# Side-chain swaps in a nanobody against a bacterial carrier domain-containing protein

Target, a bacterial carrier domain-containing protein: MTQQDIFELIVANTREIMPGLDQHSFKPEDRLADLGANSIDRADIVMMTLEALSLRIPLVELANARNIGELSALLHAKCA

Starting nanobody (numbered sequentially, not by an antibody scheme): QVQLVESGGGLVQAGGSLTLSCVASGRDISDFQVGWFRQAPGKEREFVAAIRRGGGSTNYADSVKGRFTISRDDAKNTVYLQMNSLKPEETAVYYCAASLGLRLTSRAGVYSYWGQGTQVTVSS

Modelled complex:
Amino acid sequence: MTQQDIFELIVANTREIMPGLDQHSFKPEDRLADLGANSIDRADIVMMTLEALSLRIPLVELANARNIGELSALLHAKCA
Amino acid sequence: QVQLVESGGGLVQAGGSLTLSCVASGRDISDFQVGWFRQAPGKEREFVAAIRRGGGSTNYADSVKGRFTISRDDAKNTVYLQMNSLKPEETAVYYCAASLGLRLTSRAGVYSYWGQGTQVTVSS
């Protein structure tokens, strides 16, 4: 699974949790909090993404990701 | 980066059957959940059926349950919609769509990749 695939997966999960974003054009620099995701929404999106990647890592290891693009890169590195 | 092409549409009499195919290219369909949607003239696009990655679970709109069957053949990079006992109100353009999301969904907004559609016309 490529980094771009992980980006698209995060977008799909975000739209599942936040239907108001169905028409939003996602970019790597988008931040979930800026798009209106509260802390519960963000945790749900991340947990759905980890499940799809079969990753079992603590959420604290993702704390360095500032936007969706950085989150995609961190998760991609963990899949290696 | 996956391209989807639907086929198998056409004119059929009410009570008849059709099989739609959705062929993927550029990437393996095995990575995706796949859904079928349809849009009749003057109506919003509606969910028809979806199948999970690996084929373990399916979901159907209530209006087609028991008459339509979604299936996948990942070796042929193809997803099928078998439509039986067709009704005139099922006249529509049928679209195949794909998502990398694991959770099986009926929401069109979650699907990132879409085909061009195939016309199904059911005459009385």

All structures and binding effects described here were predicted by computation, and none was measured.

## F32Y

The F32Y swap in CDR1 was predicted to stabilize the complex, and this mutant became the current lead. Neither the phenylalanine nor the tyrosine kept a steady contact with the target. A hydrogen bond did appear elsewhere, between binder Y113 and target E8. The added hydroxyl may therefore have acted indirectly, by influencing how the binding loops sat.

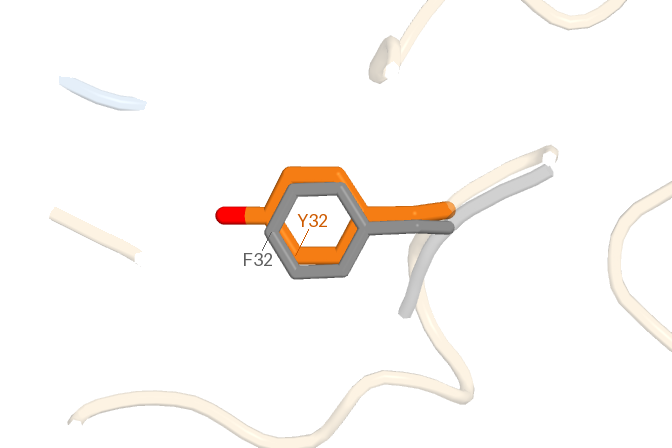
The F32Y site, with no target residue near enough to draw; close-ups show the old side chain in gray, the new one in orange and target residues in blue. In every panel, a dashed line is a polar contact in that particular model; the text counts only contacts that most of the models share.

## R107D

R107D, in CDR3, was predicted to destabilize the complex severely and was dropped. The arginine had formed a salt bridge with target D22, hydrogen-bonded to the backbone of R15 and rested against P19. With aspartate, the nanobody could not be placed reliably. A short, negative side chain probably lacked the reach for these partners and would have been repelled by D22.

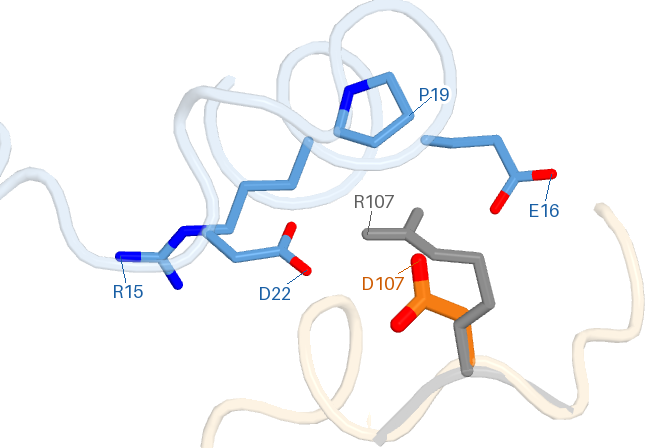
R107D laid onto the earlier design's pose, with target R15, E16, P19 and D22.

## T105K

With T105K, also in CDR3, the complex was predicted to be less stable, so threonine stayed. Its hydroxyl had donated a hydrogen bond to target E16. Lysine could in principle pair with that glutamate, but the mutant gave no trustworthy binding geometry. A long, charged side chain may have been hard to fit close to binder R103, which already engaged E16.

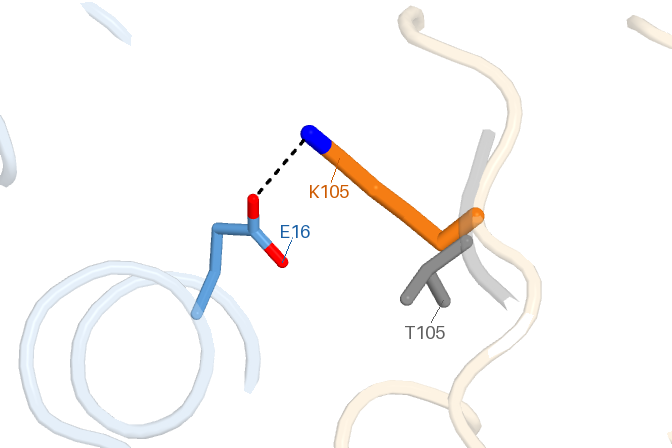
T105K with target E16.

## S99T

S99T was predicted to stabilize the complex strongly, making this mutant the current lead. Serine and threonine at this CDR3 position both only grazed target A12, so the contacts did not explain the size of the gain. Threonine keeps the hydroxyl and adds a methyl branch that restricts the backbone, which might have helped hold the loop in a binding shape.

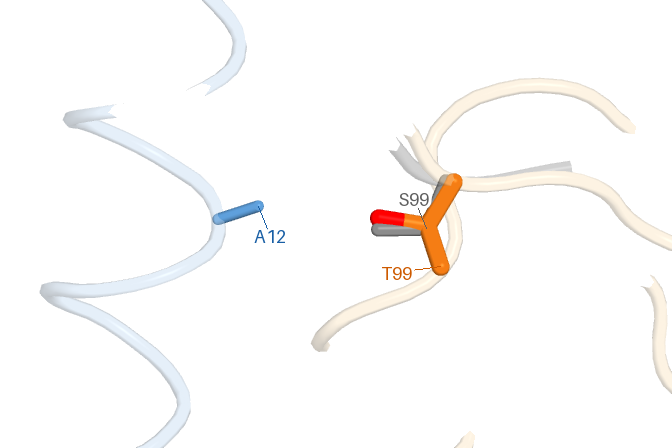
S99T with target A12.

## G101V and G109A

Together, the CDR3 swaps G101V and G109A were predicted to stabilize the complex, and both were carried into the current lead. G101 had only skimmed target L9, A12 and N13, whereas valine settled against the small, nonpolar A12. G109 had brushed target R15 and D22, whereas alanine leaned on D22 and made a hydrogen bond to R15 through its own backbone.

The surrounding interface shifted too. Binder L100 reached target M1, binder R107 added a salt bridge to E16, and the hydrogen bond from binder Y113 moved from E8 to D5. Binder R103 lost touch with target M48, and binder T105 gave up its bond to E16. Replacing glycines plausibly filled space and stiffened the loop, but neither swap could be credited alone.

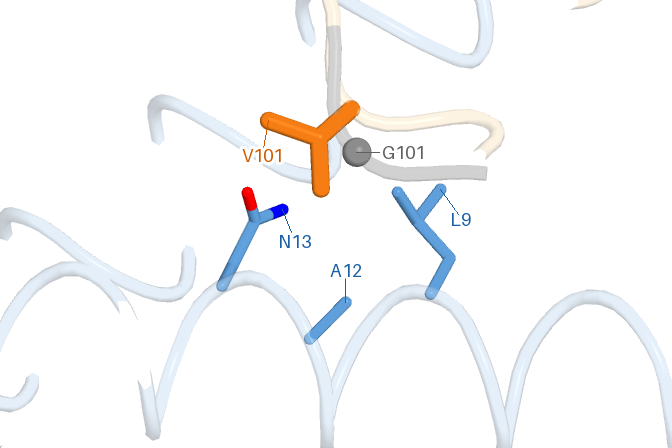
G101V with target L9, A12 and N13.

## G55D

G55D, in CDR2, left the predicted stability about the same and was not kept. Neither glycine nor aspartate had a lasting contact with the target. The new negative charge apparently lay too far from the target's acidic residues to matter.

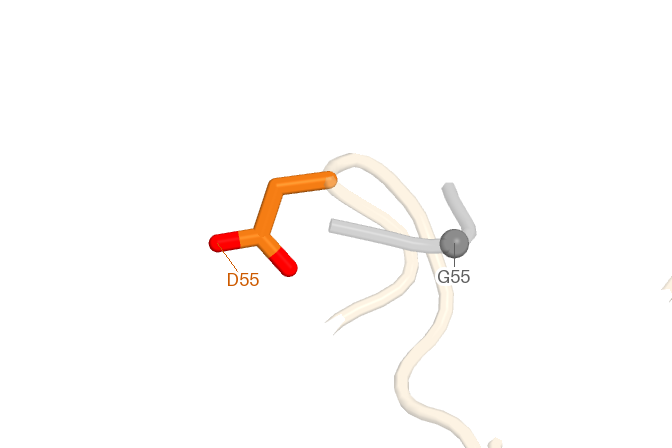
G55D, with the old binder laid onto the new pose and no target residue near enough to draw.

## R53Y

The CDR2 swap R53Y was predicted to destabilize the complex, and the current lead kept its arginine. R53 had donated a hydrogen bond to the backbone of target A52, while tyrosine found no steady partner. Binder V110 also came away from target A12, although binder Q1 picked up a contact with target Q4. The rigid ring probably could not deliver a donor to the backbone carbonyl as the flexible arginine had.

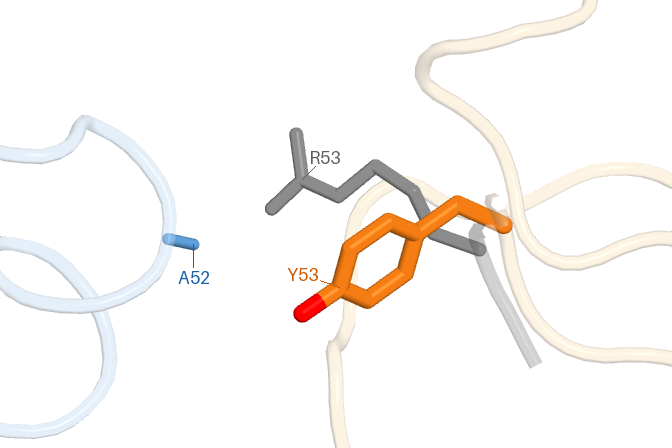
R53Y with target A52.

## A108P

Predicted stability was essentially unchanged by A108P, so alanine was retained. Although this CDR3 position lay between the contacting binder residues R107 and A109, neither alanine nor proline engaged the target consistently. The loop seemed to accept proline's constrained backbone here without benefiting from it.

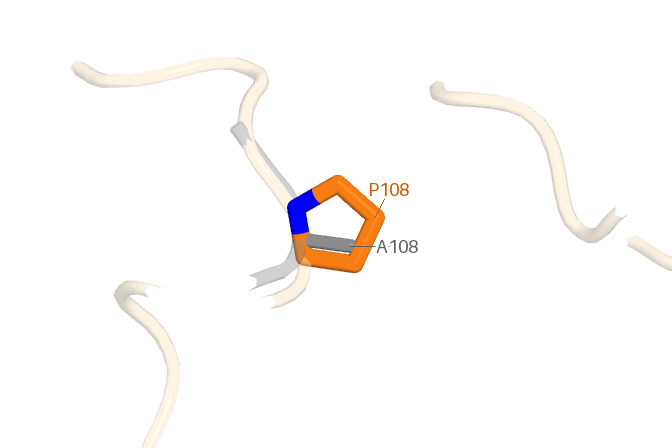
The A108P site, with no target residue near enough to draw.

## Y113L

Y113L, at the end of CDR3, gave a complex predicted to be less stable and was set aside. The tyrosine had lain against target E8 and hydrogen-bonded to D5 on the same helix. Leucine, shorter and without a hydroxyl, maintained neither interaction. The hydrogen bond from binder T105 to target E16 returned but did not make up the difference. This acidic patch appeared to suit a broad ring with a polar tip better than a purely aliphatic group.

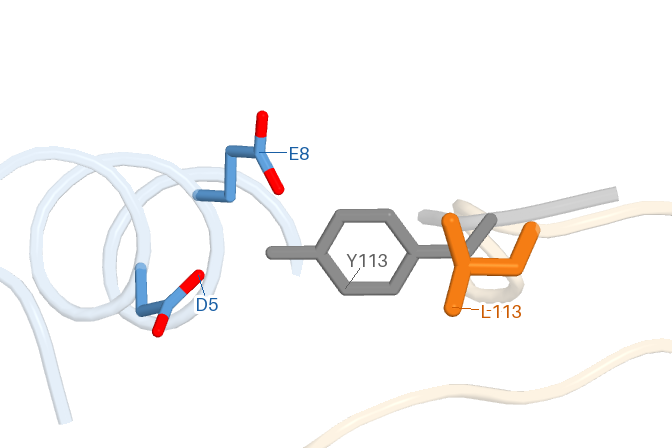
Y113L with target D5 and E8.

## L100S

A large predicted destabilization followed L100S in CDR3, and the swap was discarded. Leucine had nestled against target M1 and L9, a hydrophobic spot on an otherwise highly charged surface. The serine mutant had no dependable docked arrangement. A small, polar side chain would leave that spot uncovered, which likely removed an anchor for the loop.

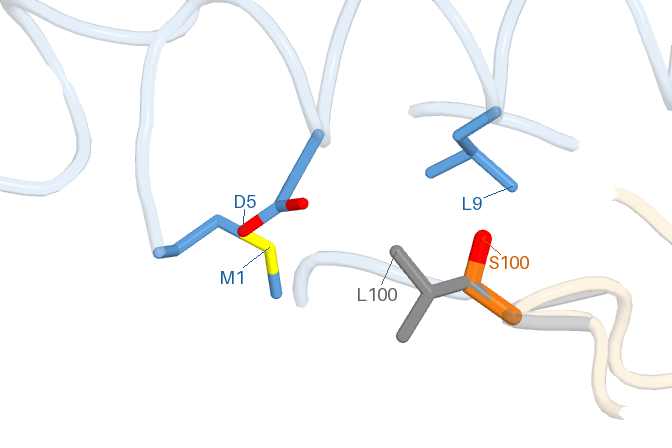
L100S laid onto the earlier design's pose, with target M1, D5 and L9.

## L100W and V101I

The mutant combining L100W and V101I was predicted to destabilize the complex markedly and did not replace the current lead. Both larger side chains touched more of the target: tryptophan kept M1 and L9 and added D5, while isoleucine kept A12 and added N13. However, binder V110 lost target A12, and the hydrogen bond from binder Y113 switched from D5 to E8. The extra bulk may have pushed CDR3 out of its close fit along the helix, though the two swaps were not tested separately.

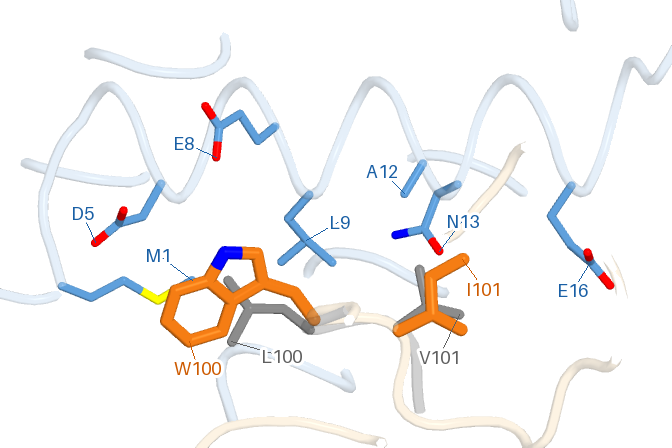
L100W and V101I with target M1, D5, E8, L9, A12, N13 and E16.

## R107Y

R107Y was predicted to leave the complex far less stable, so arginine stayed. In the current lead, R107 formed salt bridges with target E16 and D22, bonded to the R15 backbone and lay against P19. Tyrosine engaged only D22, touching it and forming a hydrogen bond, and binder V110 slipped off target A12. Taken with R107D, this suggested that the site needed arginine's combination of reach, positive charge and hydrogen-bond donors, and that removing repulsion was not enough.

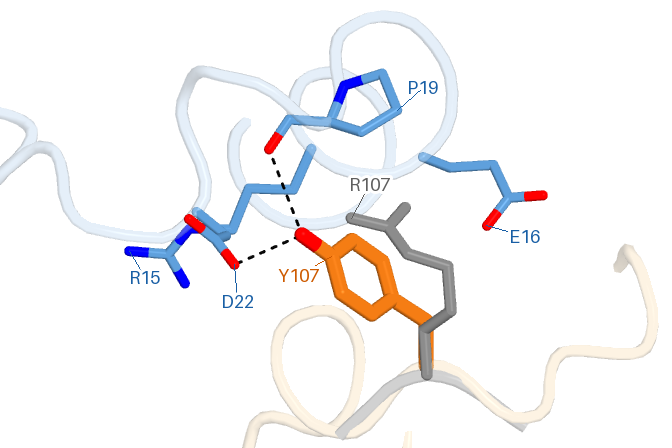
R107Y with target R15, E16, P19 and D22.

## V101P and R103K

Pairing V101P with R103K in CDR3 was predicted to destabilize the complex greatly, and neither swap was kept. Valine had sat against target A12, and arginine had made a salt bridge with target E16. The mutant's position on the target was too uncertain to assign new contacts. Proline may have distorted the loop, or lysine, despite keeping the charge, may have failed to match arginine's flat, forked grip on a carboxylate. The result could not distinguish these explanations.

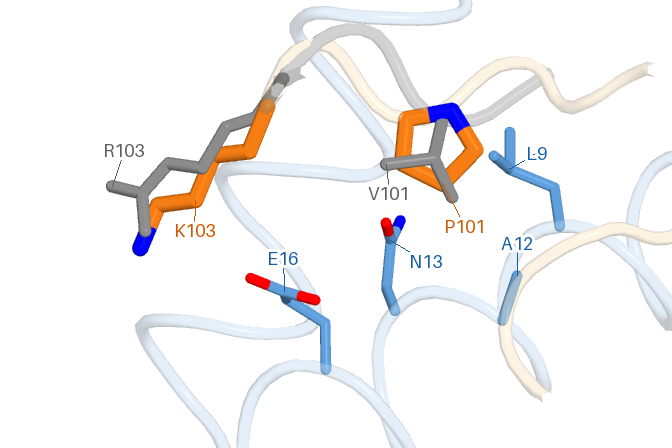
V101P and R103K with target L9, A12, N13 and E16.

## A109R

A109R lowered the predicted stability of the complex, and the current lead kept alanine. The arginine preserved the backbone hydrogen bond to target R15 and the contact with D22. It also bonded to the D22 backbone and pressed against R15, which brought like charges close together. That repulsion probably outweighed the added contacts. Even on a largely acidic target, the value of a positive charge seemed to depend on its immediate neighbours.

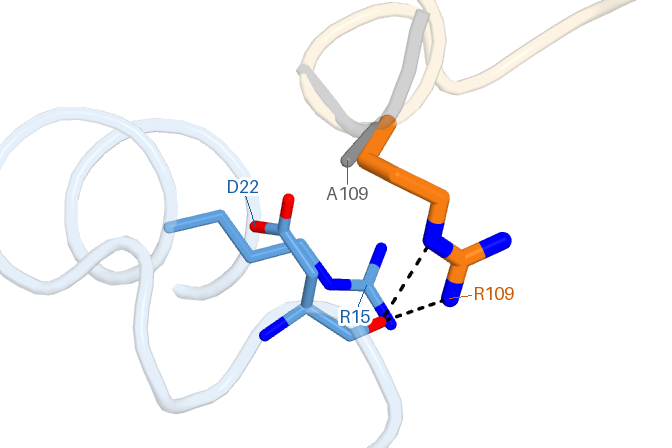
A109R with target R15 and D22.

## R53E

For R53E, the prediction was a strong destabilization of the complex, and the swap went no further. Glutamate could not donate arginine's hydrogen bond to the backbone of target A52, and it formed no other stable contact. Tyrosine had lost the same bond at a smaller cost. The heavier penalty here may have come from placing a negative charge near the A52 carbonyl and the neighbouring target E51.

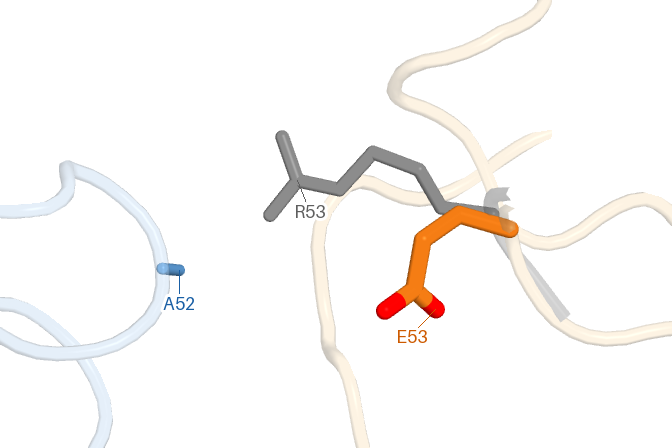
R53E with target A52.

## V101T

V101T was predicted to be roughly neutral for the complex, so valine remained. Threonine has nearly the same branched shape and rested on target A12 just as valine had. Binder R107 lost its salt bridge to target E16, and binder V110 lost contact with the same glutamate, without a clear penalty. Shape may have mattered more than strict hydrophobicity at position 101, and the R107 bridge to E16 appeared dispensable in this mutant.

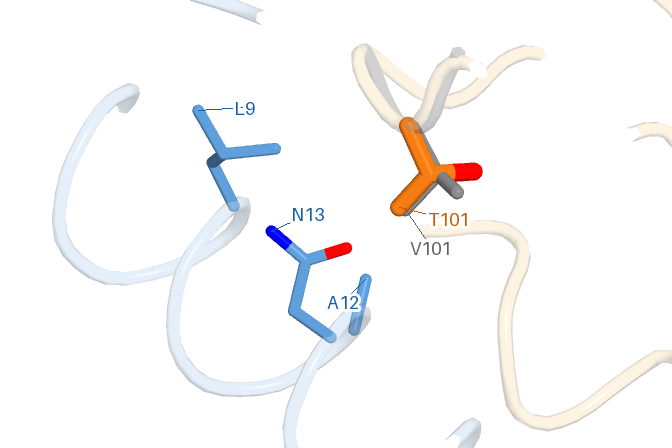
V101T with target L9, A12 and N13.

## S112T

The complex was predicted to be about as stable with S112T as without it, and the swap was not adopted. Serine at this CDR3 position had only glanced off target E8 and A12, while threonine made firmer contact with E8. Binder T105 regained its hydrogen bond to target E16, but binder Y113 lost its bond to D5. These small gains and losses may have cancelled.

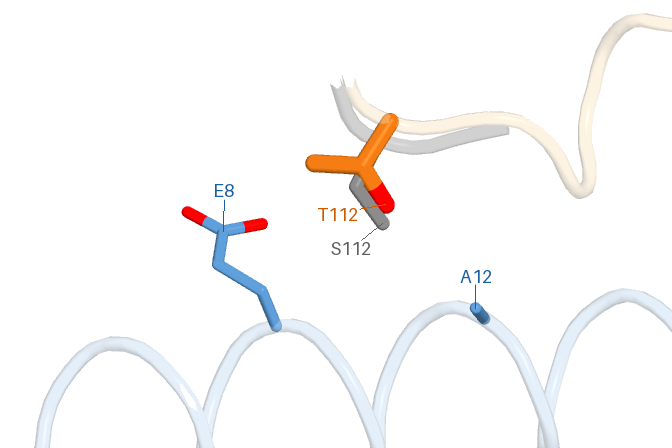
S112T with target E8 and A12.

## D28T

D28T, in CDR1, made no appreciable difference to predicted stability, and the current lead stood. The neighbouring binder R27 formed a salt bridge with target D5, but neither aspartate nor threonine at position 28 held a contact with the target. Removing a negative charge outside the contact surface apparently offered little.

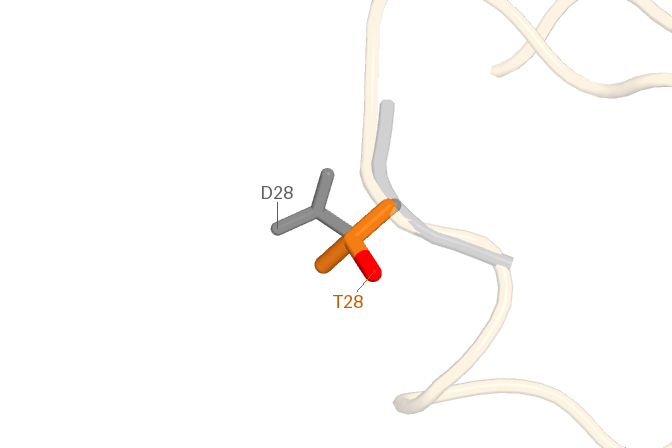
The D28T site, with no target residue near enough to draw.

## The final design and what the target favored

The best design overall carried F32Y, S99T, G101V and G109A. Its complex was predicted to be far more stable than that of the starting nanobody, and its interface was modelled with confidence.

Final nanobody: QVQLVESGGGLVQAGGSLTLSCVASGRDISDYQVGWFRQAPGKEREFVAAIRRGGGSTNYADSVKGRFTISRDDAKNTVYLQMNSLKPEETAVYYCAATLVLRLTSRAAVYSYWGQGTQVTVSS

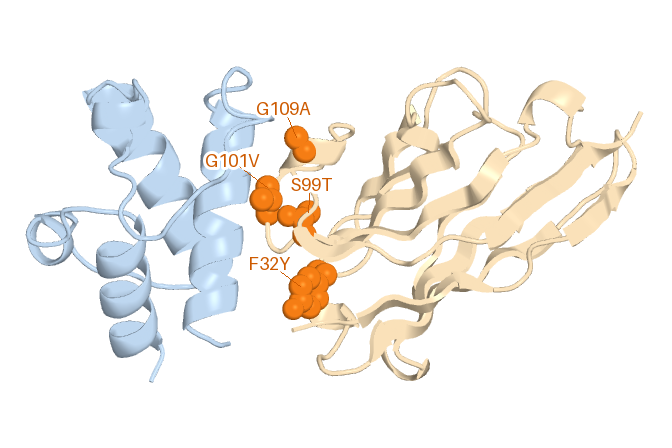
The whole final complex, with the target in pale blue, the binder in pale orange and side chains that differ from the start as orange spheres.

The predictions favored a CDR3 that lay closely along the target helix running from D5 to E16, with well-fitted nonpolar side chains at its center. Binder L100 covered target M1 and L9, V101 and V110 met A12, and L102 rested on E51 and A52. Position 101 accepted either valine or threonine. Next to target R15 and D22, the small binder A109 was preferred over arginine.

Around this center, the predictions favored arginines and hydrogen-bond donors facing carboxylates and backbone carbonyls. Binder R107 reached target D22, E16 and the R15 backbone, and both replacements tried there carried large penalties. Binder R53 bonded to the A52 backbone, and Y113 spanned D5 and E8. Binder R103 paired with E16 and R27 with D5, although neither was tested alone. Y32 and especially T99 were also favored, despite making little or no direct contact.

The changes to avoid, according to the predictions, were acidic or aromatic residues at binder positions 53 and 107, serine at 100, lysine at 105, arginine at 109 and leucine at 113. Enlarging positions 100 and 101 together was also disfavored, as was combining V101P with R103K. The swaps tried at 28, 55, 108 and 112 changed little. Overall, the modelled complex gained more from a close fit and well-placed charges than from larger side chains that simply touched more of the target.